Side-chain edits at an antibody interface with a nuclear transport factor 2 family protein

The starting design was an antibody Fv, a paired heavy-chain and light-chain variable domain, modelled against a nuclear transport factor 2 family protein from the Terrabacteria group. All structures and outcomes here are model predictions, untested by experiment.

Target sequence: MSLLADHVRRFNEGVRTGDFSTMAAAFTEDAEMHFEGVPAGPFLGRDAIEAAYREQPPDDEVEIIGSEERDGVVIARYAWRRDNGRKAGEMRLYPRNRHIRKLVVTFE

Starting design: VH: EVQLVESGGGLVQPGGSLRLSCAASGFTFSRYEMHWVRQAPGKGLEWVAYINPRSGSTSYADSVKGRFTISADTSKNTAYLQMNSLRAEDTAVYYCARDEIRFFFDSWLAYWGQGTLVTVSS VL: DIQMTQSPSSLSASVGDRVTITCRASQSNVRFVAWYQQKPGKAPKLLIYSSSRLQSGVPSRFSGSRSGTDFTLTISSLQPEDFATYYCQQNSYPPYTFGQGTKVEIK

Structure prediction before any mutation:
Amino acid sequence: MSLLADHVRRFNEGVRTGDFSTMAAAFTEDAEMHFEGVPAGPFLGRDAIEAAYREQPPDDEVEIIGSEERDGVVIARYAWRRDNGRKAGEMRLYPRNRHIRKLVVTFE
Amino acid sequence: EVQLVESGGGLVQPGGSLRLSCAASGFTFSRYEMHWVRQAPGKGLEWVAYINPRSGSTSYADSVKGRFTISADTSKNTAYLQMNSLRAEDTAVYYCARDEIRFFFDSWLAYWGQGTLVTVSS
Amino acid sequence: DIQMTQSPSSLSASVGDRVTITCRASQSNVRFVAWYQQKPGKAPKLLIYSSSRLQSGVPSRFSGSRSGTDFTLTISSLQPEDFATYYCQQNSYPPYTFGQGTKVEIK
Repeated sequence: MSLLADHVRRFNEGVRTGDFSTMAAAFTEDAEMHFEGVPAGPFLGRDAIEAAYREQPPDDEVEIIGSEERDGVVIARYAWRRDNGRKAGEMRLYPRNRHIRKLVVTFE
Repeated sequence: EVQLVESGGGLVQPGGSLRLSCAASGFTFSRYEMHWVRQAPGKGLEWVAYINPRSGSTSYADSVKGRFTISADTSKNTAYLQMNSLRAEDTAVYYCARDEIRFFFDSWLAYWGQGTLVTVSS
Repeated sequence: DIQMTQSPSSLSASVGDRVTITCRASQSNVRFVAWYQQKPGKAPKLLIYSSSRLQSGVPSRFSGSRSGTDFTLTISSLQPEDFATYYCQQNSYPPYTFGQGTKVEIK
């Protein structure tokens, strides 16, 4: 039962259903989502995060190909399922209790 | 199998109107953005418009804004391009395409229709 | 608007040659491009997505790379069936602009 595994499961459910509300609900109300090195975000607040995914929903699922925890931050390497395990980048997940306060996504 | 089939092209006079259709099959239509891309004879590709069929969100190239309207009917799995006030420079093969998206800023047009020719001439 | 400046506009090469086509983004915030091949009378075909990822079914002689605002498509050993026009496109920031195309002719 990890916050990372739950986030990935909820993200992948959103991809399958087109509904990202369950994923967004796992973020704190004041959560931040950052995408490094691209002209997107940061998305500030749970509602902004959900709106971003609703407007342009991803069309593939992700897998975690490795993870570690350092100083309370979960660092995960992810891959898109249709990319045959090829590393796409990293996620850095900052928990607050059983919710996500901040998520930083990077790209290869 | 994903298929996109354009229809509705033809000869039209300047100032006229035409509606193109893009019939889609083999995927959950409402989950993907649909695009129109055109190519004038002997010229390169020009992006025209997109629509998110679920939210109704749209965007247009400046060259067609105010004259063209993209729409979608999810009950018919069909996207449309209503073209009004047509000009000679709108003469092109019009393709519909479905994108694939990883995150909002990383997308590409993975599936294309065969195109339909629009000729605007007197 | 983001301009994608593609070069060269055309080239002639022999079977087996290495061919490189360059697309320059007008803004440094473009991270990802797609590359398409188009043969006469046909719809474009996706070759490369996410700047460097090879689409399924595309021969491995095709590759893509990025250096800053410069994006390249490379054909490592040109084949007769590679006679076509090639386009780059950015899809991160509307309008989703294409390069003007590169026509590759086989000697």

Residues are numbered sequentially along each chain, not by an antibody numbering scheme. The antibody sat with its heavy-chain CDR-H3 loop against a largely hydrophobic patch, where heavy-chain F103, F104 and F105 met target residues including F35, F43, Y53, Y78, W80 and F107. Just before them, heavy-chain E100, I101 and R102 faced the charged target loops around D59 and R82. CDR-H1 and CDR-H2 reached target R16 to G18 and E55, while the light chain touched target V38, P39, D83, R86 and the C-terminal end. Each new design was made from, and compared with, the best one so far, called the template.

1. Heavy-chain R102->K, in CDR-H3, was computed to be strongly unfavorable. The arginine had formed salt bridges with target D59, D60 and D83 and rested against W80, despite the nearby positive charge of target R82. With lysine, the antibody could not be placed reliably on the target, so no new contacts could be read. Lysine keeps the charge but lacks the flat guanidinium group, which can share hydrogen bonds among carboxylates and lie against an aromatic ring. Charge alone was apparently not enough.

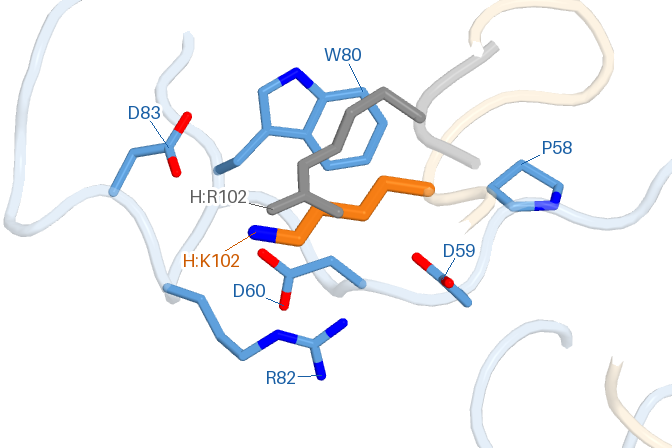
Heavy-chain R102->K laid onto the template's pose, with the old side chain in gray, the new one in orange, and target residues including D59, D60, W80 and D83 in blue. These views use one predicted model apiece and draw its polar contacts as dashes; the text counts only contacts that most of the models share.

2. Heavy-chain N52->D, in CDR-H2, underperformed in silico. The asparagine had made a hydrogen bond to the backbone of target E55, whereas aspartate only grazed that residue. Elsewhere, heavy-chain R31 lost some of its hold on target R16 and T17. Aspartate has no side-chain hydrogen to donate and brings a negative charge toward a glutamate, which probably made it a poor substitute.

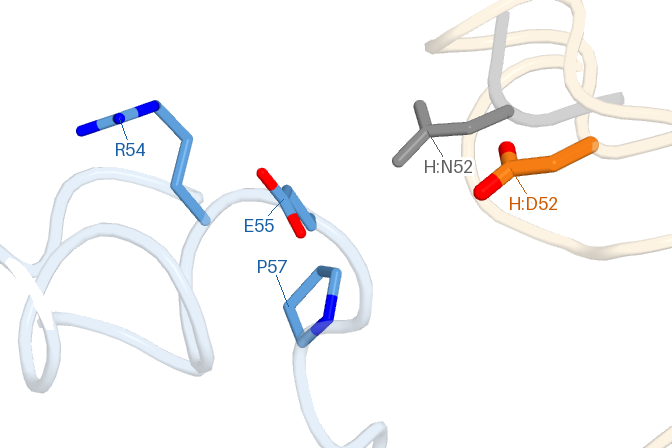
Heavy-chain N52->D beside target R54, E55 and P57.

3. Heavy-chain I101->Y + R102->K + F104->M, all in CDR-H3, underperformed by a wide margin in silico. In the template, the backbone of heavy-chain I101 was hydrogen-bonded to target D59, and heavy-chain F104 lay among target F35, F43, A52, Y53 and Q56. The edited antibody had no dependable binding pose. Because the lysine edit had done similar damage alone, the result said little about the tyrosine or methionine.

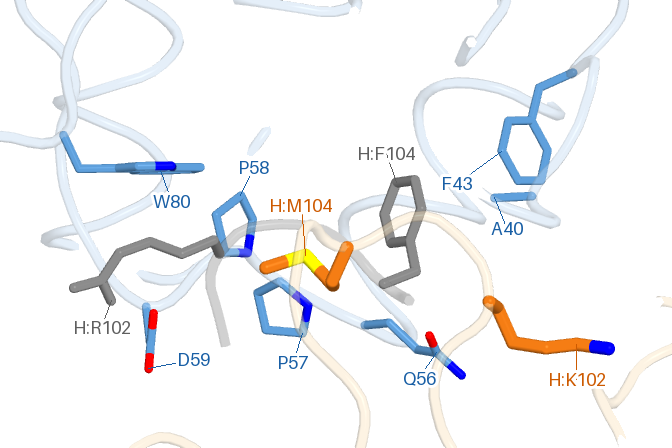
Heavy-chain F104->M and R102->K, with target residues including F43, Q56, D59 and W80.

4. Heavy-chain S57->K, in CDR-H2, was computed to be roughly neutral, and the template was retained. The serine's hydrogen bond to target E55 gave way to a salt bridge and close contact with the same residue. However, heavy-chain N52 lost its bond to the target E55 backbone, and heavy-chain R31 lost contacts with target R16 and T17. The gain and the losses may have cancelled out.

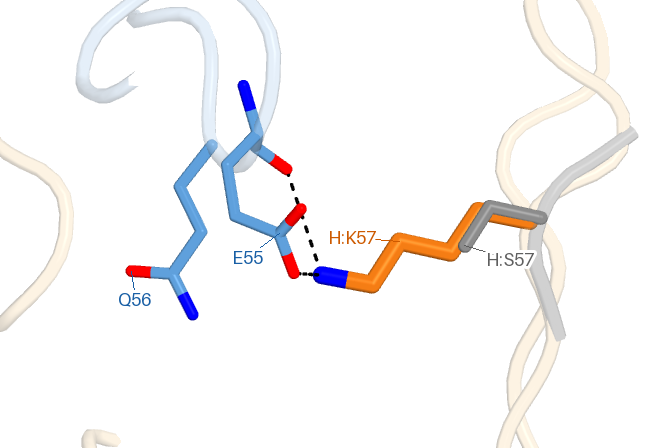
Heavy-chain S57->K near target E55 and Q56, with the old binder laid onto the new pose.

5. Heavy-chain R54->N, also in CDR-H2, outperformed the template in silico and was carried forward. The arginine had made a hydrogen bond to the backbone of target G18, while the asparagine made no lasting contact with the target. The contacts therefore did not explain the gain. One possibility is that holding a long, flexible side chain in place cost more than its hydrogen bond returned.

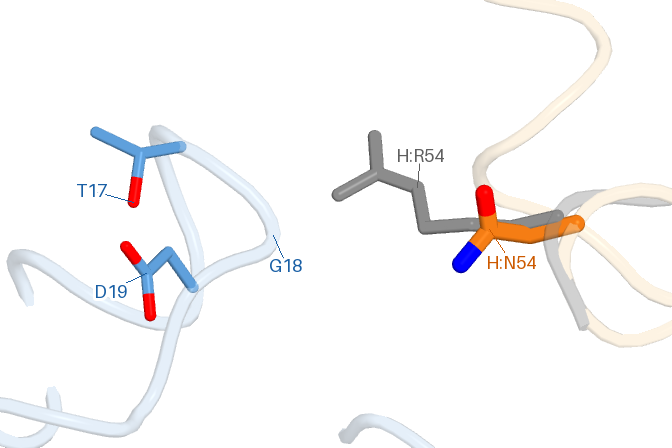
Heavy-chain R54->N beside target T17, G18 and D19.

6. Heavy-chain F104->I, in CDR-H3, was computed to be unfavorable. The phenylalanine had lain against target F35, F43, A52 and Y53. Isoleucine kept target F43 and A52 and touched Q56, but no longer reached F35 or Y53, and heavy-chain R102 lost its salt bridge to target D83. A shorter, branched side chain probably could not fill this aromatic pocket as a flat ring did.

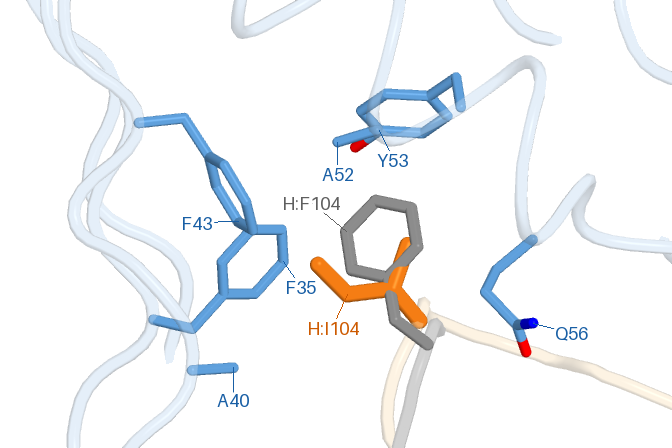
Heavy-chain F104->I among target F35, A40, F43, A52, Y53 and Q56.

7. Heavy-chain I101->K + light-chain S52->N + light-chain S92->L was computed to be favorable, and this design became the template. In CDR-H3, heavy-chain K101 kept the backbone hydrogen bonds to target D59 and added contact with target Q56 and P57. In CDR-L3, light-chain L92 settled against target P39, which the serine had only brushed, although light-chain Y93 lost its own contact there. In CDR-L2, light-chain N52 came just within reach of target R86, where the serine had no stable contact. Lysine's long aliphatic stem and leucine's nonpolar surface both suit proline neighbors, but no edit was tried alone, so the credit could not be divided.

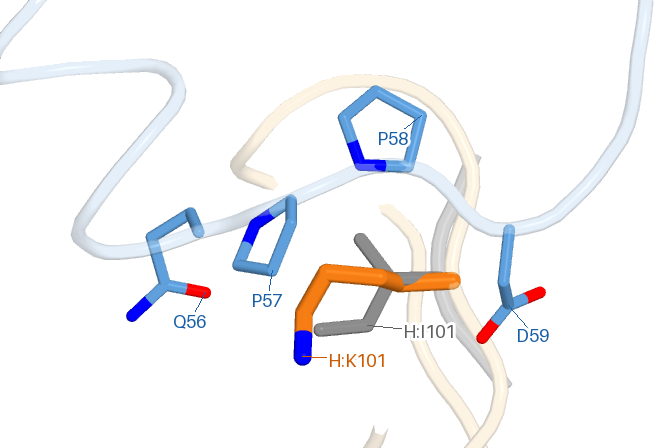
Heavy-chain I101->K alongside target Q56, P57, P58 and D59.

8. Heavy-chain E100->D, in CDR-H3, underperformed in silico. The glutamate had formed a salt bridge with target R82. Aspartate preserved it but also pressed against target D59, bringing like charges together. Repulsion might have contributed, although heavy-chain D99 lost a similar close approach to target D59, so the contacts offered no clear explanation.

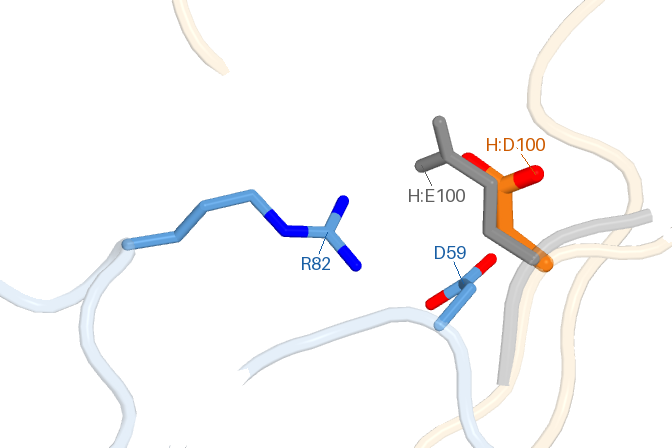
Heavy-chain E100->D with target D59 and R82.

9. Heavy-chain R31->S + E100->N + R102->K, spanning CDR-H1 and CDR-H3, was computed to be highly unfavorable. In the template, heavy-chain R31 had bonded to the backbone of target R16 and T17, heavy-chain E100 had paired with target R82, and heavy-chain R102 with target D60 and D83. No trustworthy arrangement of the complex emerged after the edits. The lysine edit could again have been sufficient, leaving the effects of the other two unresolved.

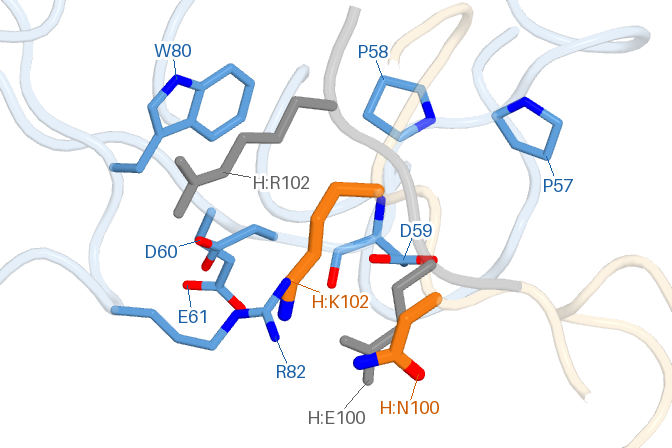
Heavy-chain R102->K and E100->N laid onto the template's pose, near target D59, D60, W80 and R82.

10. Heavy-chain F104->I, now made on the newer template, again underperformed in silico. The phenylalanine had touched target F35, A40, F43, A52, Y53 and Q56, of which isoleucine retained only F43 and Q56. Gains elsewhere, including a hydrogen bond from heavy-chain E33 to target Q56, did not compensate. Target F35 and Y53 were lost on both templates, supporting the inference that this pocket needed the ring's reach.

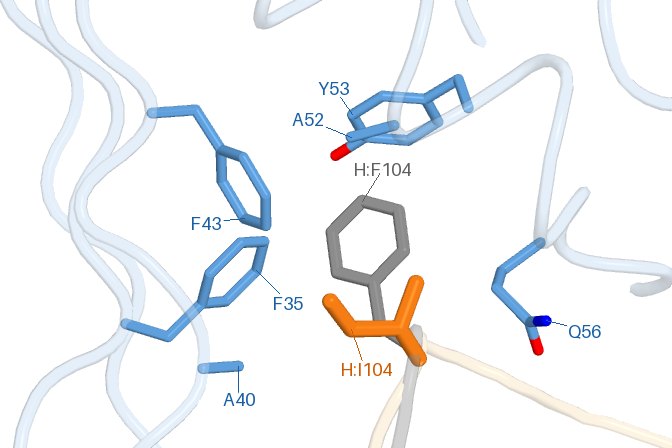
Heavy-chain F104->I with target residues including F35, F43, Y53 and Q56.

11. Heavy-chain K101->L + R102->L + F104->Y, all in CDR-H3, greatly underperformed the template in silico. The original side chains had engaged, respectively, target Q56 and P57, the target's acidic D60 and D83, and its aromatic pocket. The model could not settle on a pose for the edited antibody. Leucine cannot form salt bridges, so losing the arginine was a plausible cause, but the other edits might also have contributed.

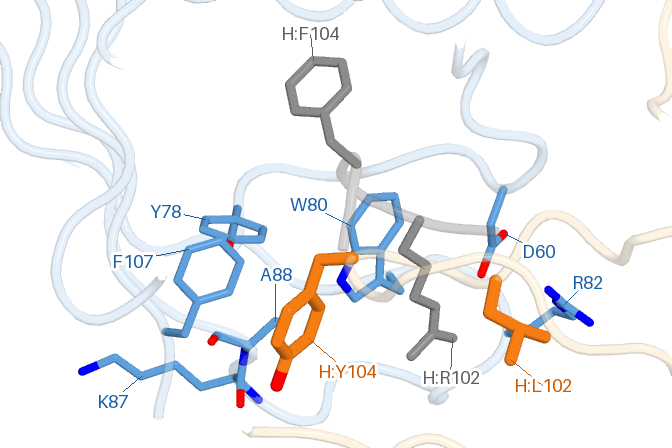
Heavy-chain F104->Y and R102->L laid onto the template's pose, with target residues including D60, Y78, W80 and F107.

12. Heavy-chain E33->N, in CDR-H1, was computed to be favorable and was carried into the template. The glutamate had made only glancing contact with target E55 and Q56. Asparagine formed a hydrogen bond to target Q56, and heavy-chain Y50 gained one too, while light-chain Y49 lost its bond to target D83. A neutral amide can both donate and accept hydrogen bonds, and it likely suited this spot better than a negative charge near target E55.

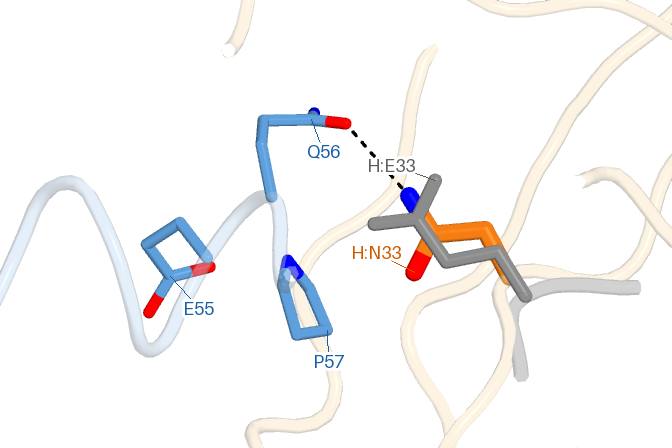
Heavy-chain E33->N beside target E55, Q56 and P57.

13. Heavy-chain E100->D, revisited on this template, left performance essentially unchanged in silico and was not kept. This time both glutamate and aspartate sat against target D59. Aspartate lost the salt bridge to target R82, while heavy-chain K101 gained a hydrogen bond to target Q56. The edit had thus underperformed when the bridge survived and been neutral when it broke, so that bridge could not account for the outcomes.

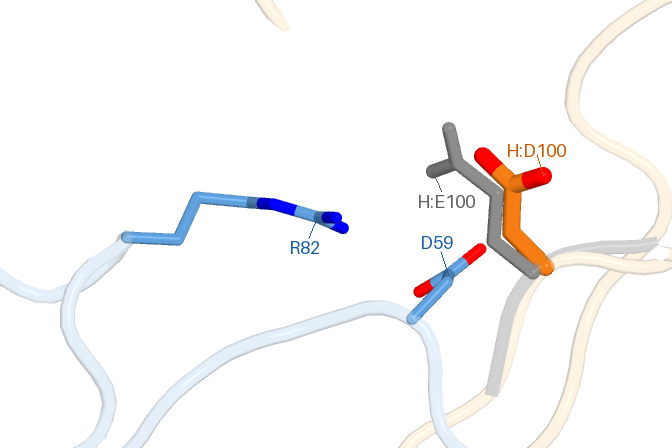
Heavy-chain E100->D near target D59 and R82.

14. Heavy-chain R31->Y, in CDR-H1, was computed to be unfavorable. Both side chains lay against target T17 and G18, but the arginine's hydrogen bond to the backbone of target R16 was replaced by one to that of T17. Such similar contacts did not clearly explain the decline. Arginine's positive charge may have better suited the backbone carbonyls at the end of this target helix.

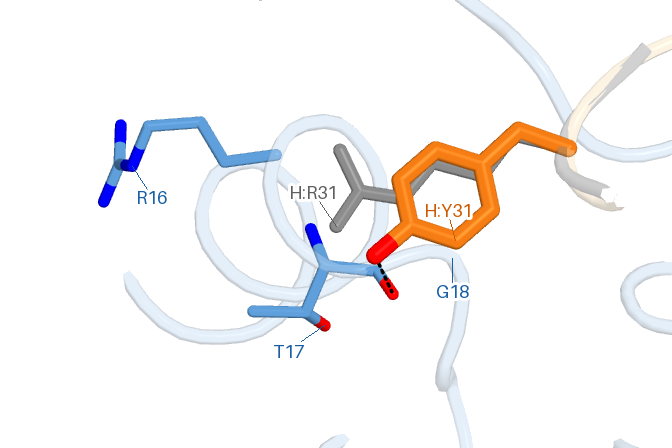
Heavy-chain R31->Y against target R16, T17 and G18.

15. Heavy-chain R102->G, in CDR-H3, underperformed severely in silico. Removing the side chain took away the group that had bridged target D60 and D83 and leaned on W80, and the predicted pose became unreliable. Glycine may also have loosened the loop, but since lysine had fared similarly, loss of the guanidinium group was the simpler inference.

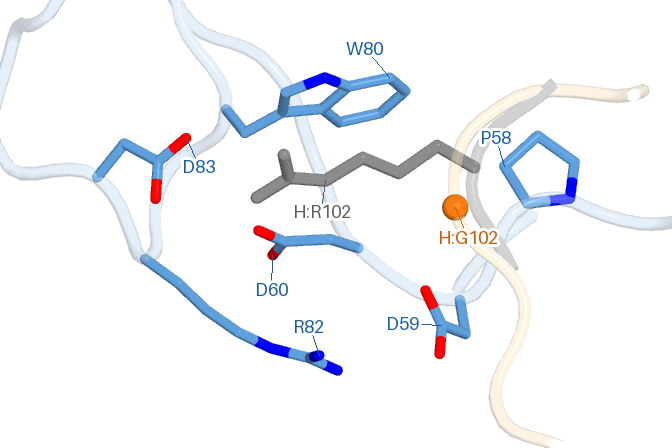
Heavy-chain R102->G with target residues including D59, D60, W80, R82 and D83.

The best design overall was design 12, which carried heavy-chain E33->N + R54->N + I101->K and light-chain S52->N + S92->L. It far outperformed the starting design in silico, and its interface was predicted with confidence.

Final design: VH: EVQLVESGGGLVQPGGSLRLSCAASGFTFSRYNMHWVRQAPGKGLEWVAYINPNSGSTSYADSVKGRFTISADTSKNTAYLQMNSLRAEDTAVYYCARDEKRFFFDSWLAYWGQGTLVTVSS VL: DIQMTQSPSSLSASVGDRVTITCRASQSNVRFVAWYQQKPGKAPKLLIYSSNRLQSGVPSRFSGSRSGTDFTLTISSLQPEDFATYYCQQNLYPPYTFGQGTKVEIK

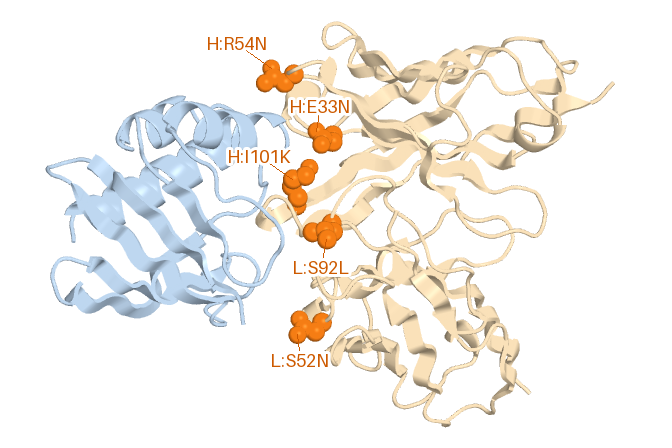
The final complex, with the target in pale blue, the antibody in pale orange, and side chains that differ from the start as orange spheres.

Against this target, the predictions favored an interface carried by CDR-H3. The clearest preference was for arginine at heavy-chain 102, facing target D60, D83 and W80, since every design without it lost a reliable pose. Phenylalanine was preferred to isoleucine at heavy-chain 104, in the pocket lined by target F35, F43 and Y53. Heavy-chain F103 and F105 covered the adjoining hydrophobic surface, though neither was edited. Heavy-chain 101 kept its backbone bonds to target D59, and lysine there was favored as part of a set with light-chain N52 and L92.

Around this core, the predictions favored neutral asparagines at heavy-chain 33 and 52 for hydrogen bonding near target E55 and Q56, asparagine over arginine at heavy-chain 54, and arginine over tyrosine at heavy-chain 31. They argued against acidic side chains near target E55 and against replacing heavy-chain R102 even with another positive residue, and they showed no benefit from shortening heavy-chain E100.